User: What chemical problem does a binder face on this acetyltransferase from Levilactobacillus spicheri?

Target: MSLTEAPGRLTIVENDQLLASLHYLTLADDTWVLEQIFVRPSQSTDLAVQLLKRFTSLANAAAVPVKLLDPYAKTYFATYPVLDHLADHQLPVRGPGAVRPVD

Starting binder: LEELLEKFIAKYDKKMKKLLEYYFSENDDEEIKKEVKKLIKELQKFVAEAIKFVKKLMKKFKGDEKKKFILEFALYFFKNSEQILNNILEDLQ

The predicted pose of the binder on its target:
Amino acid sequence: MSLTEAPGRLTIVENDQLLASLHYLTLADDTWVLEQIFVRPSQSTDLAVQLLKRFTSLANAAAVPVKLLDPYAKTYFATYPVLDHLADHQLPVRGPGAVRPVD
Amino acid sequence: LEELLEKFIAKYDKKMKKLLEYYFSENDDEEIKKEVKKLIKELQKFVAEAIKFVKKLMKKFKGDEKKKFILEFALYFFKNSEQILNNILEDLQ
């Protein structure tokens, strides 16, 4: 199981299968927007925490403002205020934040 | 399949970035608001079509576990995108 970094994307892969991912966008003013987190239904939501910890490390090291679009991430950072530059103006996203499909 | 779905996601991300650039602009004039609403509606249509397409592929590849894993990710991505767009649109009423 390995965490891979790419522009706008953090992924956890095992045996060439995507287990979890975090997508973020970079705006023109260098704000990072955490867009979505996904964790495969068979996997622990602890993978989302691993992605969020890595995202925090990257964003804090880059000293960039962060906006949150993903509801799970909003709940996480309200509970654990570890981002150095959580922006004041946030998106109006609501809900408990499911990291996997609900059908 | 993976390359195709990544292209759909990349196209969505490009449009979402444009939407967010307008949404967070410091200009609250009515023309910016109209453009944001227009972009939201375009994205809502794109997401609805993407969801239909992914669901058709899930039926087509029902016995293929590797493709099922890829399609589940795409379905989740676009279903969450649909809710996000609805929330942004409601805020702009």

Advisor: The site is mostly β-strand, with greasy side chains scattered among charged and polar ones. The binder's first and third helices must cover the greasy patches without burying polar groups unpartnered. All structures and binding changes here are computational predictions, not observations.

Swaps are always in the binder, and I label the target's residues as such. Each mutant is compared with the baseline, the best design so far.

User: What comes of tyrosine in place of both Phe24 and Ile84?

Advisor: The mutant scores level with the baseline and is not kept. On helix 3, Tyr84 adds hydrogen bonds to target Asp70 and the Glu35 backbone. On helix 1, Tyr24 trades target Gln90 for Leu27. The extra bonds bring no net predicted gain.

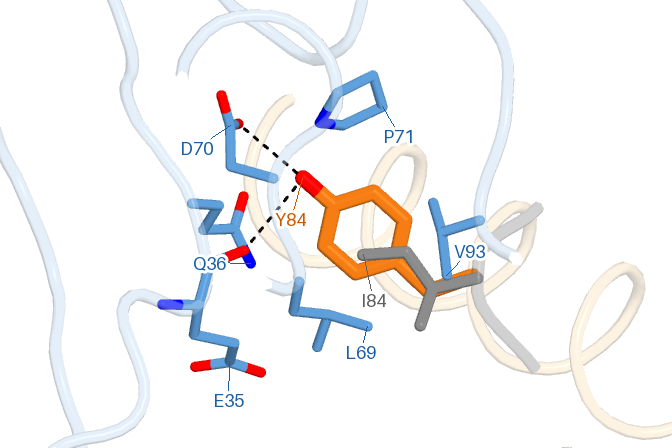
Tyrosine in place of Ile84 near target Glu35 and Asp70, with the old side chain gray, the new orange and target residues blue. Each close-up shows one of several predicted models, with close polar atoms joined by dashes; a bond that most other predictions lack is treated as absent in the text.

User: And phenylalanine in place of Lys17, with threonine in place of Leu20?

Advisor: The modelled interaction gets weaker. On helix 1, Phe17 loses lysine's hydrogen bond to the target's Thr26 backbone. Leu20 nestles against target Leu27, Val33 and Leu91, whereas the shorter, more polar threonine only grazes the surface, probably leaving that greasy patch underfilled.

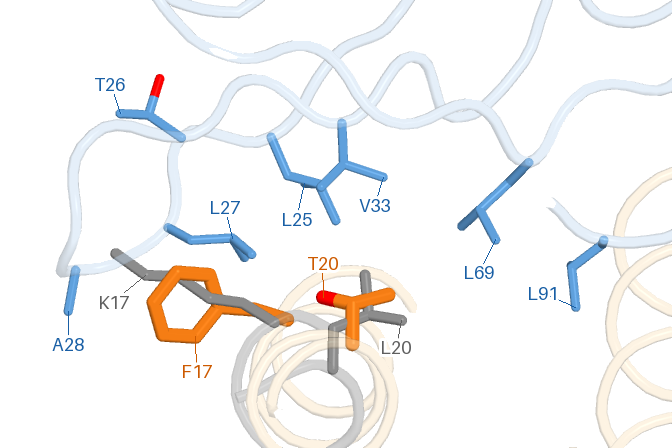
Threonine in place of Leu20 and phenylalanine in place of Lys17, near target Thr26, Leu27 and Val33.

User: Phenylalanine in place of Tyr23, and isoleucine in place of Phe77?

Advisor: This is a poorer predicted binder. Position 23 still meets target Leu91. On helix 3, Ile77 keeps touching target Gln36 but loses the backbone hydrogen bond to it, along with contact with target His23 and Glu35, making it the likelier cause.

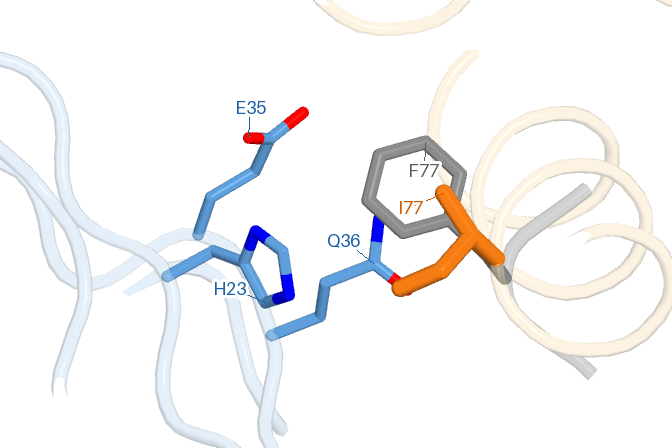
Isoleucine in place of Phe77, near target His23, Glu35 and Gln36.

User: What about arginine in place of both Asp13 and Leu75, phenylalanine in place of Met16, and tyrosine in place of Phe24?

Advisor: Together they score below the baseline. Arg13 turns a like-charge pairing with target Glu35 into a salt bridge, Phe16 touches more target, and Arg75 makes no lasting contact. However, binder residues 20 and 24 leave target Leu91, and Glu6 loses its salt bridge to target Arg9. No single swap can be blamed.

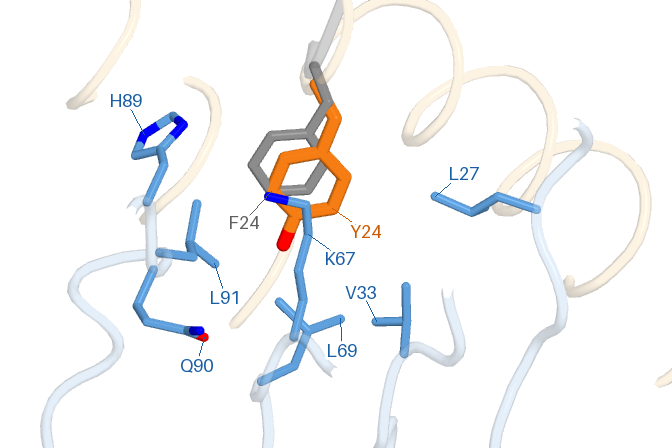
Tyrosine in place of Phe24, near target Leu27, Lys67 and Leu91.

User: Isoleucine in place of the binder's Glu35, and tyrosine in place of Phe73?

Advisor: The pair is predicted to stabilize the complex and becomes the baseline. Position 35, on helix 2, stays clear of the target. On helix 3, Tyr73 keeps target Leu18 and Phe38 but no longer rests on His23. Binder Tyr12 and Asp13 gain hydrogen bonds to target Glu35 and His23 respectively, so the benefit may be indirect.

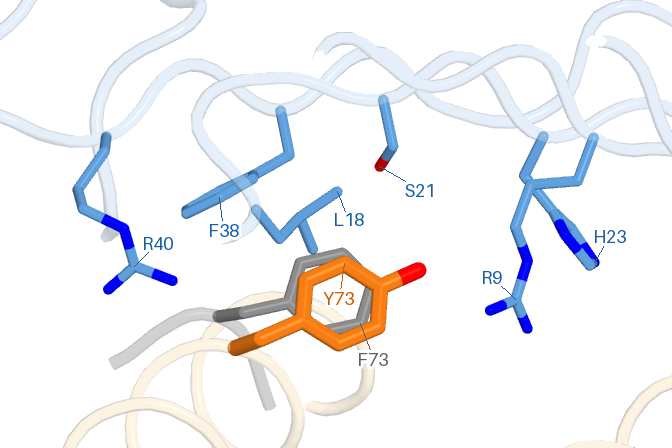
Tyrosine in place of Phe73, near target Leu18, His23 and Phe38.

User: Aspartate in place of Lys17?

Advisor: Predicted binding is essentially unchanged, so the baseline stays. Aspartate gives up the hydrogen bond to the target's Thr26 backbone and only brushes Leu27. Lysine's contacts seem dispensable, or are offset by small gains elsewhere.

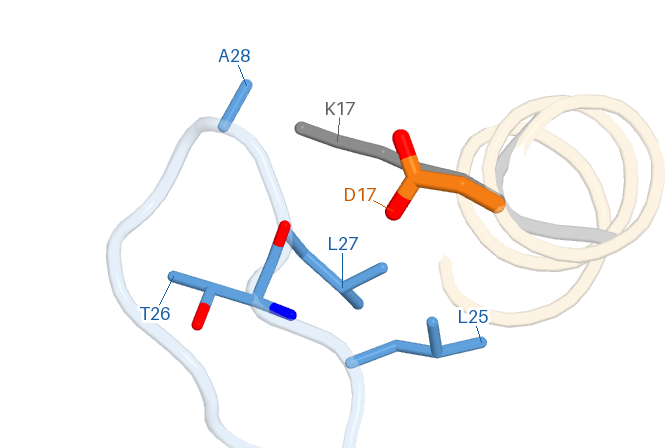
Aspartate in place of Lys17, near target Thr26 and Leu27.

User: How does leucine in place of Ser81 fare?

Advisor: It scores far below the baseline. This helix 3 serine hydrogen-bonds to target Gln36, while leucine cannot and presses against target Glu35. A bulky hydrocarbon probably crowds this polar spot and shields the carboxylate from water.

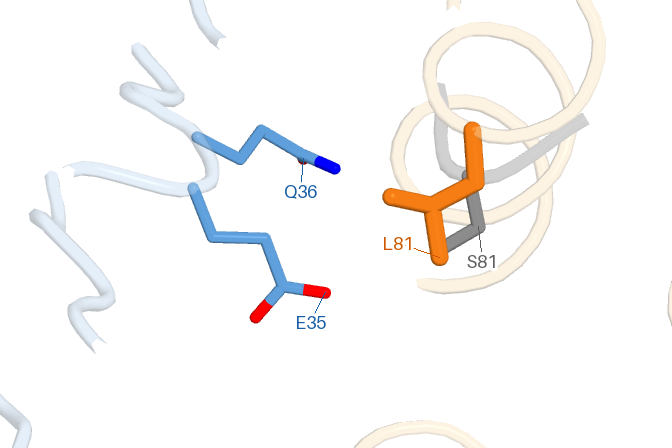
Leucine in place of Ser81, near target Glu35 and Gln36.

User: Serine in place of Phe77, with tyrosine in place of Asn80?

Advisor: These are predicted to destabilize the complex. Ser77 adds a hydrogen bond to target Gln36 but abandons target His23. Tyr80, a helical turn away, reaches target Pro71 and hydrogen-bonds to Asp70. The new bonds may not repay the lost cover over the histidine.

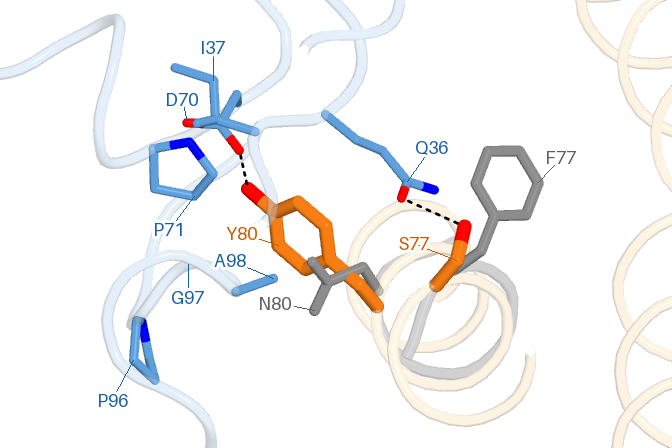
Tyrosine in place of Asn80 and serine in place of Phe77, near target Gln36, Asp70 and Pro71.

User: Lysine in place of Met16?

Advisor: The modelled interaction weakens. Lysine retains methionine's contact with target Leu25 and adds a salt bridge to target Glu35, but binder Tyr12 stops packing against that glutamate. Partly burying a charge may cost more than the bridge returns.

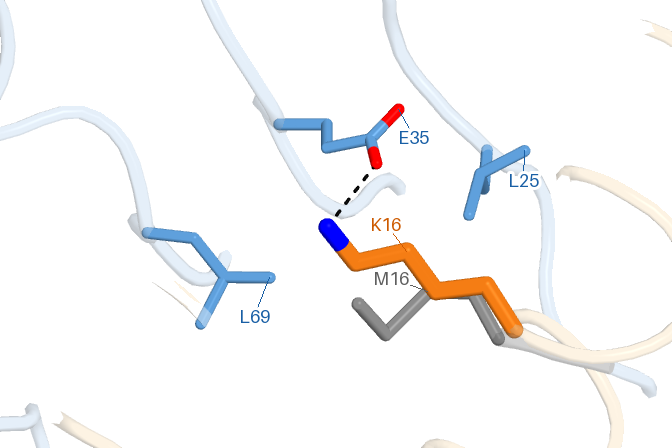
Lysine in place of Met16, near target Leu25 and Glu35.

User: Now tryptophan in place of Glu6, glutamine in place of Leu20, valine in place of Phe24, and arginine in place of Tyr76?

Advisor: That makes a much poorer predicted binder. Trp6 forfeits the salt bridge to target Arg9, Gln20 brings an amide against target Val33, and little Val24 loses the ring's packing on target Val33 and Lys67. Arg76 keeps target Phe38 but loses Pro101. The damage could be shared.

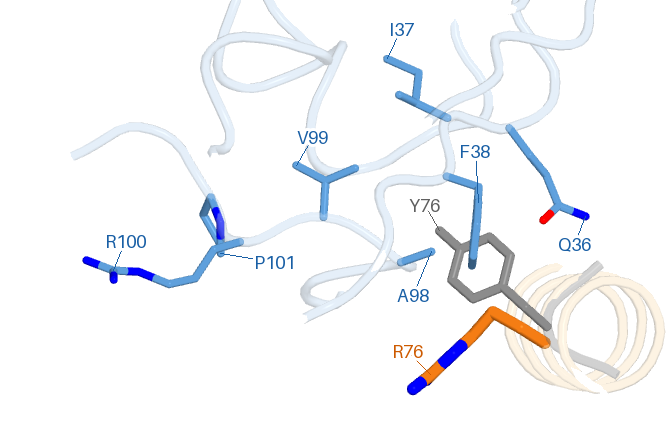
Arginine in place of Tyr76, near target Phe38 and Pro101.

User: Arginine in place of Glu65, isoleucine in place of Tyr76, leucine in place of Phe77, and methionine in place of Asn87?

Advisor: This mutant scores above the baseline and replaces it. All four lie on helix 3. Arg65 hydrogen-bonds to the target's Asn15 backbone, where glutamate had no stable partner, and Met87 moves from target Arg94 to the greasy Leu69. Ile76 holds target Phe38, while Leu77 preserves the contact with target His23 and the backbone bond to Gln36. Credit belongs to the set.

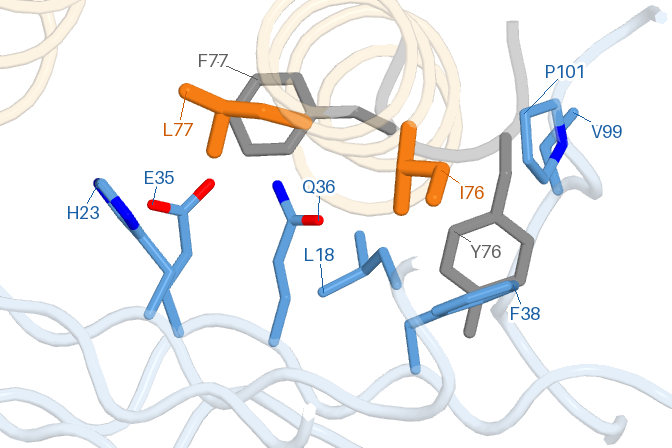
Isoleucine in place of Tyr76 and leucine in place of Phe77, near target His23, Gln36 and Phe38.

User: Glutamine in place of Glu6, and leucine in place of Phe69?

Advisor: It scores about even and is not adopted. Neutral Gln6 loses the salt bridge to target Arg9, while Leu69 on binder helix 3 still covers target Val13 and Leu18. Unless the effects cancel, neither the bridge nor the ring is essential.

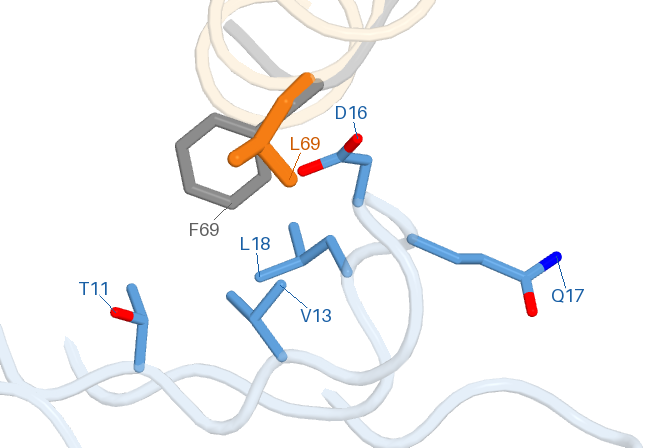
Leucine in place of Phe69, near target Val13 and Leu18.

User: Methionine in place of Ile9, phenylalanine in place of Glu21, asparagine in place of Phe24, and glycine in place of Glu72?

Advisor: The modelled interaction gets far weaker. Position 9 remains marginal, and Phe21 loses a hydrogen bond to the target's Ala28 backbone. Asn24 bonds to target Lys67 but leaves Val33 and Leu69. Gly72 removes a salt bridge to target Arg40 and may loosen the helix, since glycine is so flexible.

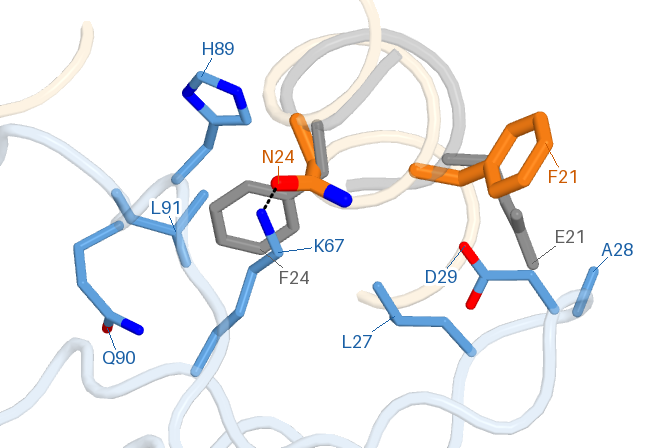
Asparagine in place of Phe24 and phenylalanine in place of Glu21, near target Ala28 and Lys67.

User: Arginine in place of Phe24, with histidine in place of Ser81?

Advisor: They are predicted to destabilize the complex severely. No reliable binding arrangement emerges, so the new contacts are unknown. A positive charge beside target Lys67 and extra bulk near target Gln36 are both plausible problems.

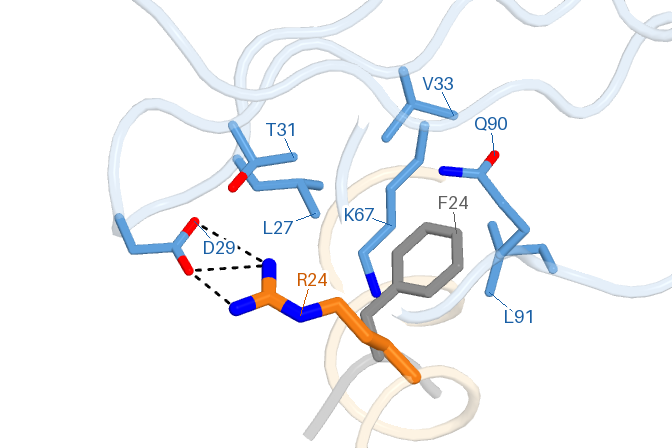
Arginine in place of Phe24, with target Val33 and Lys67.

User: Tyrosine in place of Ser81?

Advisor: It is a poorer predicted binder. Serine by now only skims target Glu35 and Gln36. Tyrosine leans on that glutamine, the binder shifts, and its Tyr12 and Asp13 lose their hydrogen bonds. As with leucine, room seems to be lacking.

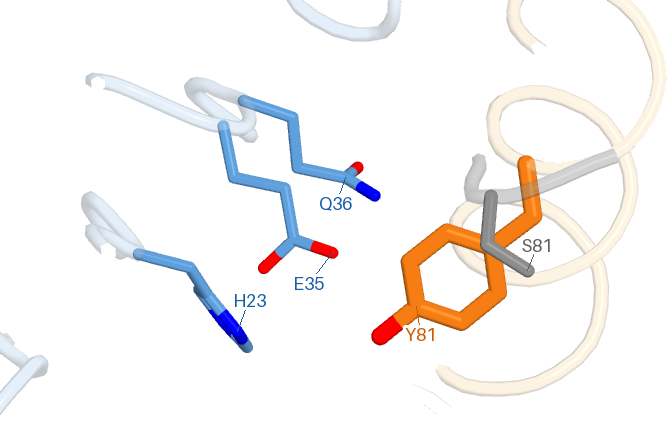
Tyrosine in place of Ser81, near target Glu35 and Gln36.

User: Glutamate in place of Asp13, tryptophan in place of Tyr73, leucine in place of Gln83, and lysine in place of Met87?

Advisor: The combination scores below the baseline. Glu13 keeps its hydrogen bond to target His23, and Leu83 makes no lasting contact. In this baseline Tyr73 also bonds to that histidine and touches target Thr11 and Ser21, all of which tryptophan loses. Lys87 leaves target Leu69. Either loss could matter.

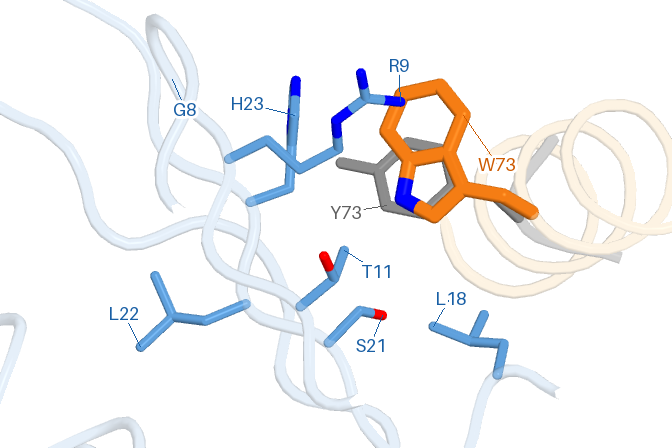
Tryptophan in place of Tyr73, near target Thr11, Ser21 and His23.

User: What does tyrosine in place of Phe24 do alone?

Advisor: The modelled interaction gets stronger, giving a new baseline. The ring keeps target Val33 and Lys67 and trades Leu69 for Leu27. No new hydrogen bond appears, so better seating is only a guess. In the earlier mutants, companion swaps or the different baseline may have masked the benefit.

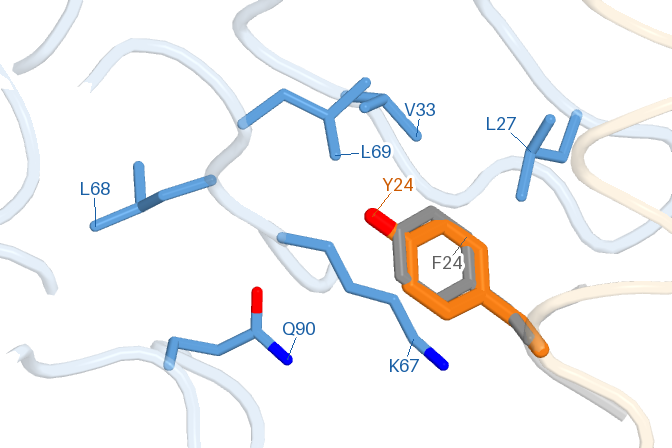
Tyrosine in place of Phe24, near target Leu27, Val33 and Lys67.

User: Alanine in place of both Arg65 and Tyr73?

Advisor: This is predicted to destabilize the complex. Ala65 cannot bond to the target's Asn15 backbone. Ala73 scarcely reaches target Leu18 and loses tyrosine's broad footprint and hydrogen bond to target His23. At least one of the original side chains appears to contribute.

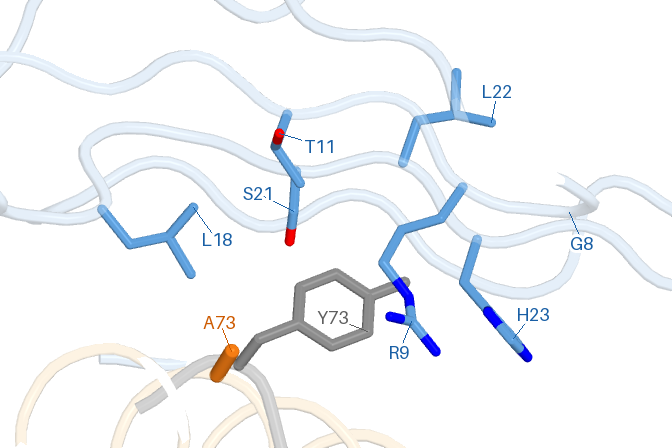
Alanine in place of Tyr73, near target Leu18 and His23.

User: Which design comes out best, and what does this target want?

Advisor: The best carries Tyr24, Ile35, Arg65, Tyr73, Ile76, Leu77 and Met87. It is a far better predicted binder than the start, with a confidently modelled interface.

Final binder: LEELLEKFIAKYDKKMKKLLEYYYSENDDEEIKKIVKKLIKELQKFVAEAIKFVKKLMKKFKGDRKKKFILEYALILFKNSEQILNMILEDLQ

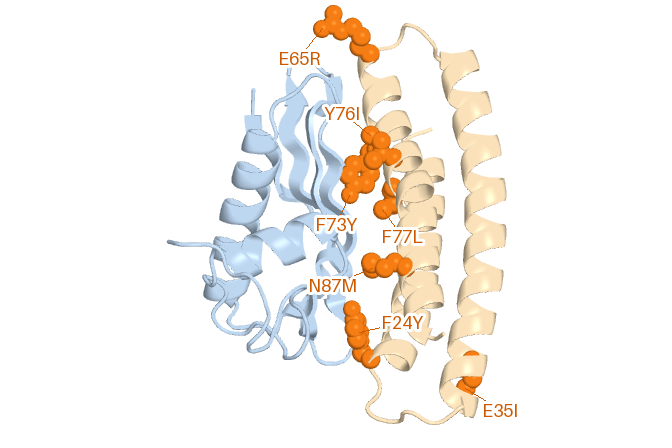
The whole final complex, target pale blue and binder pale orange, with side chains that differ from the start as orange spheres.

On helix 1, the predictions favor methionine over lysine at 16 against target Leu25, leucine at 20 against target Val33, and tyrosine at 24 across target Leu27, Val33 and Lys67. Binder Tyr12 and Asp13 supply hydrogen bonds to target Glu35 and His23.

On helix 3, they favor small serine at 81 and, on evidence from combined swaps, tyrosine at 73 and leucine at 77 around target His23. Hydrophobic side chains at 69, 76 and 87 cover target Leu18, Phe38 and Leu69 respectively, while Arg65 and Glu72 pair with the target's Asn15 backbone and Arg40.

The predictions argue against bulk at 81 and, less cleanly, against small or strongly polar residues at 20 and 24. An added salt bridge or hydrogen bond is no assurance of stronger predicted binding, especially when it disturbs existing packing.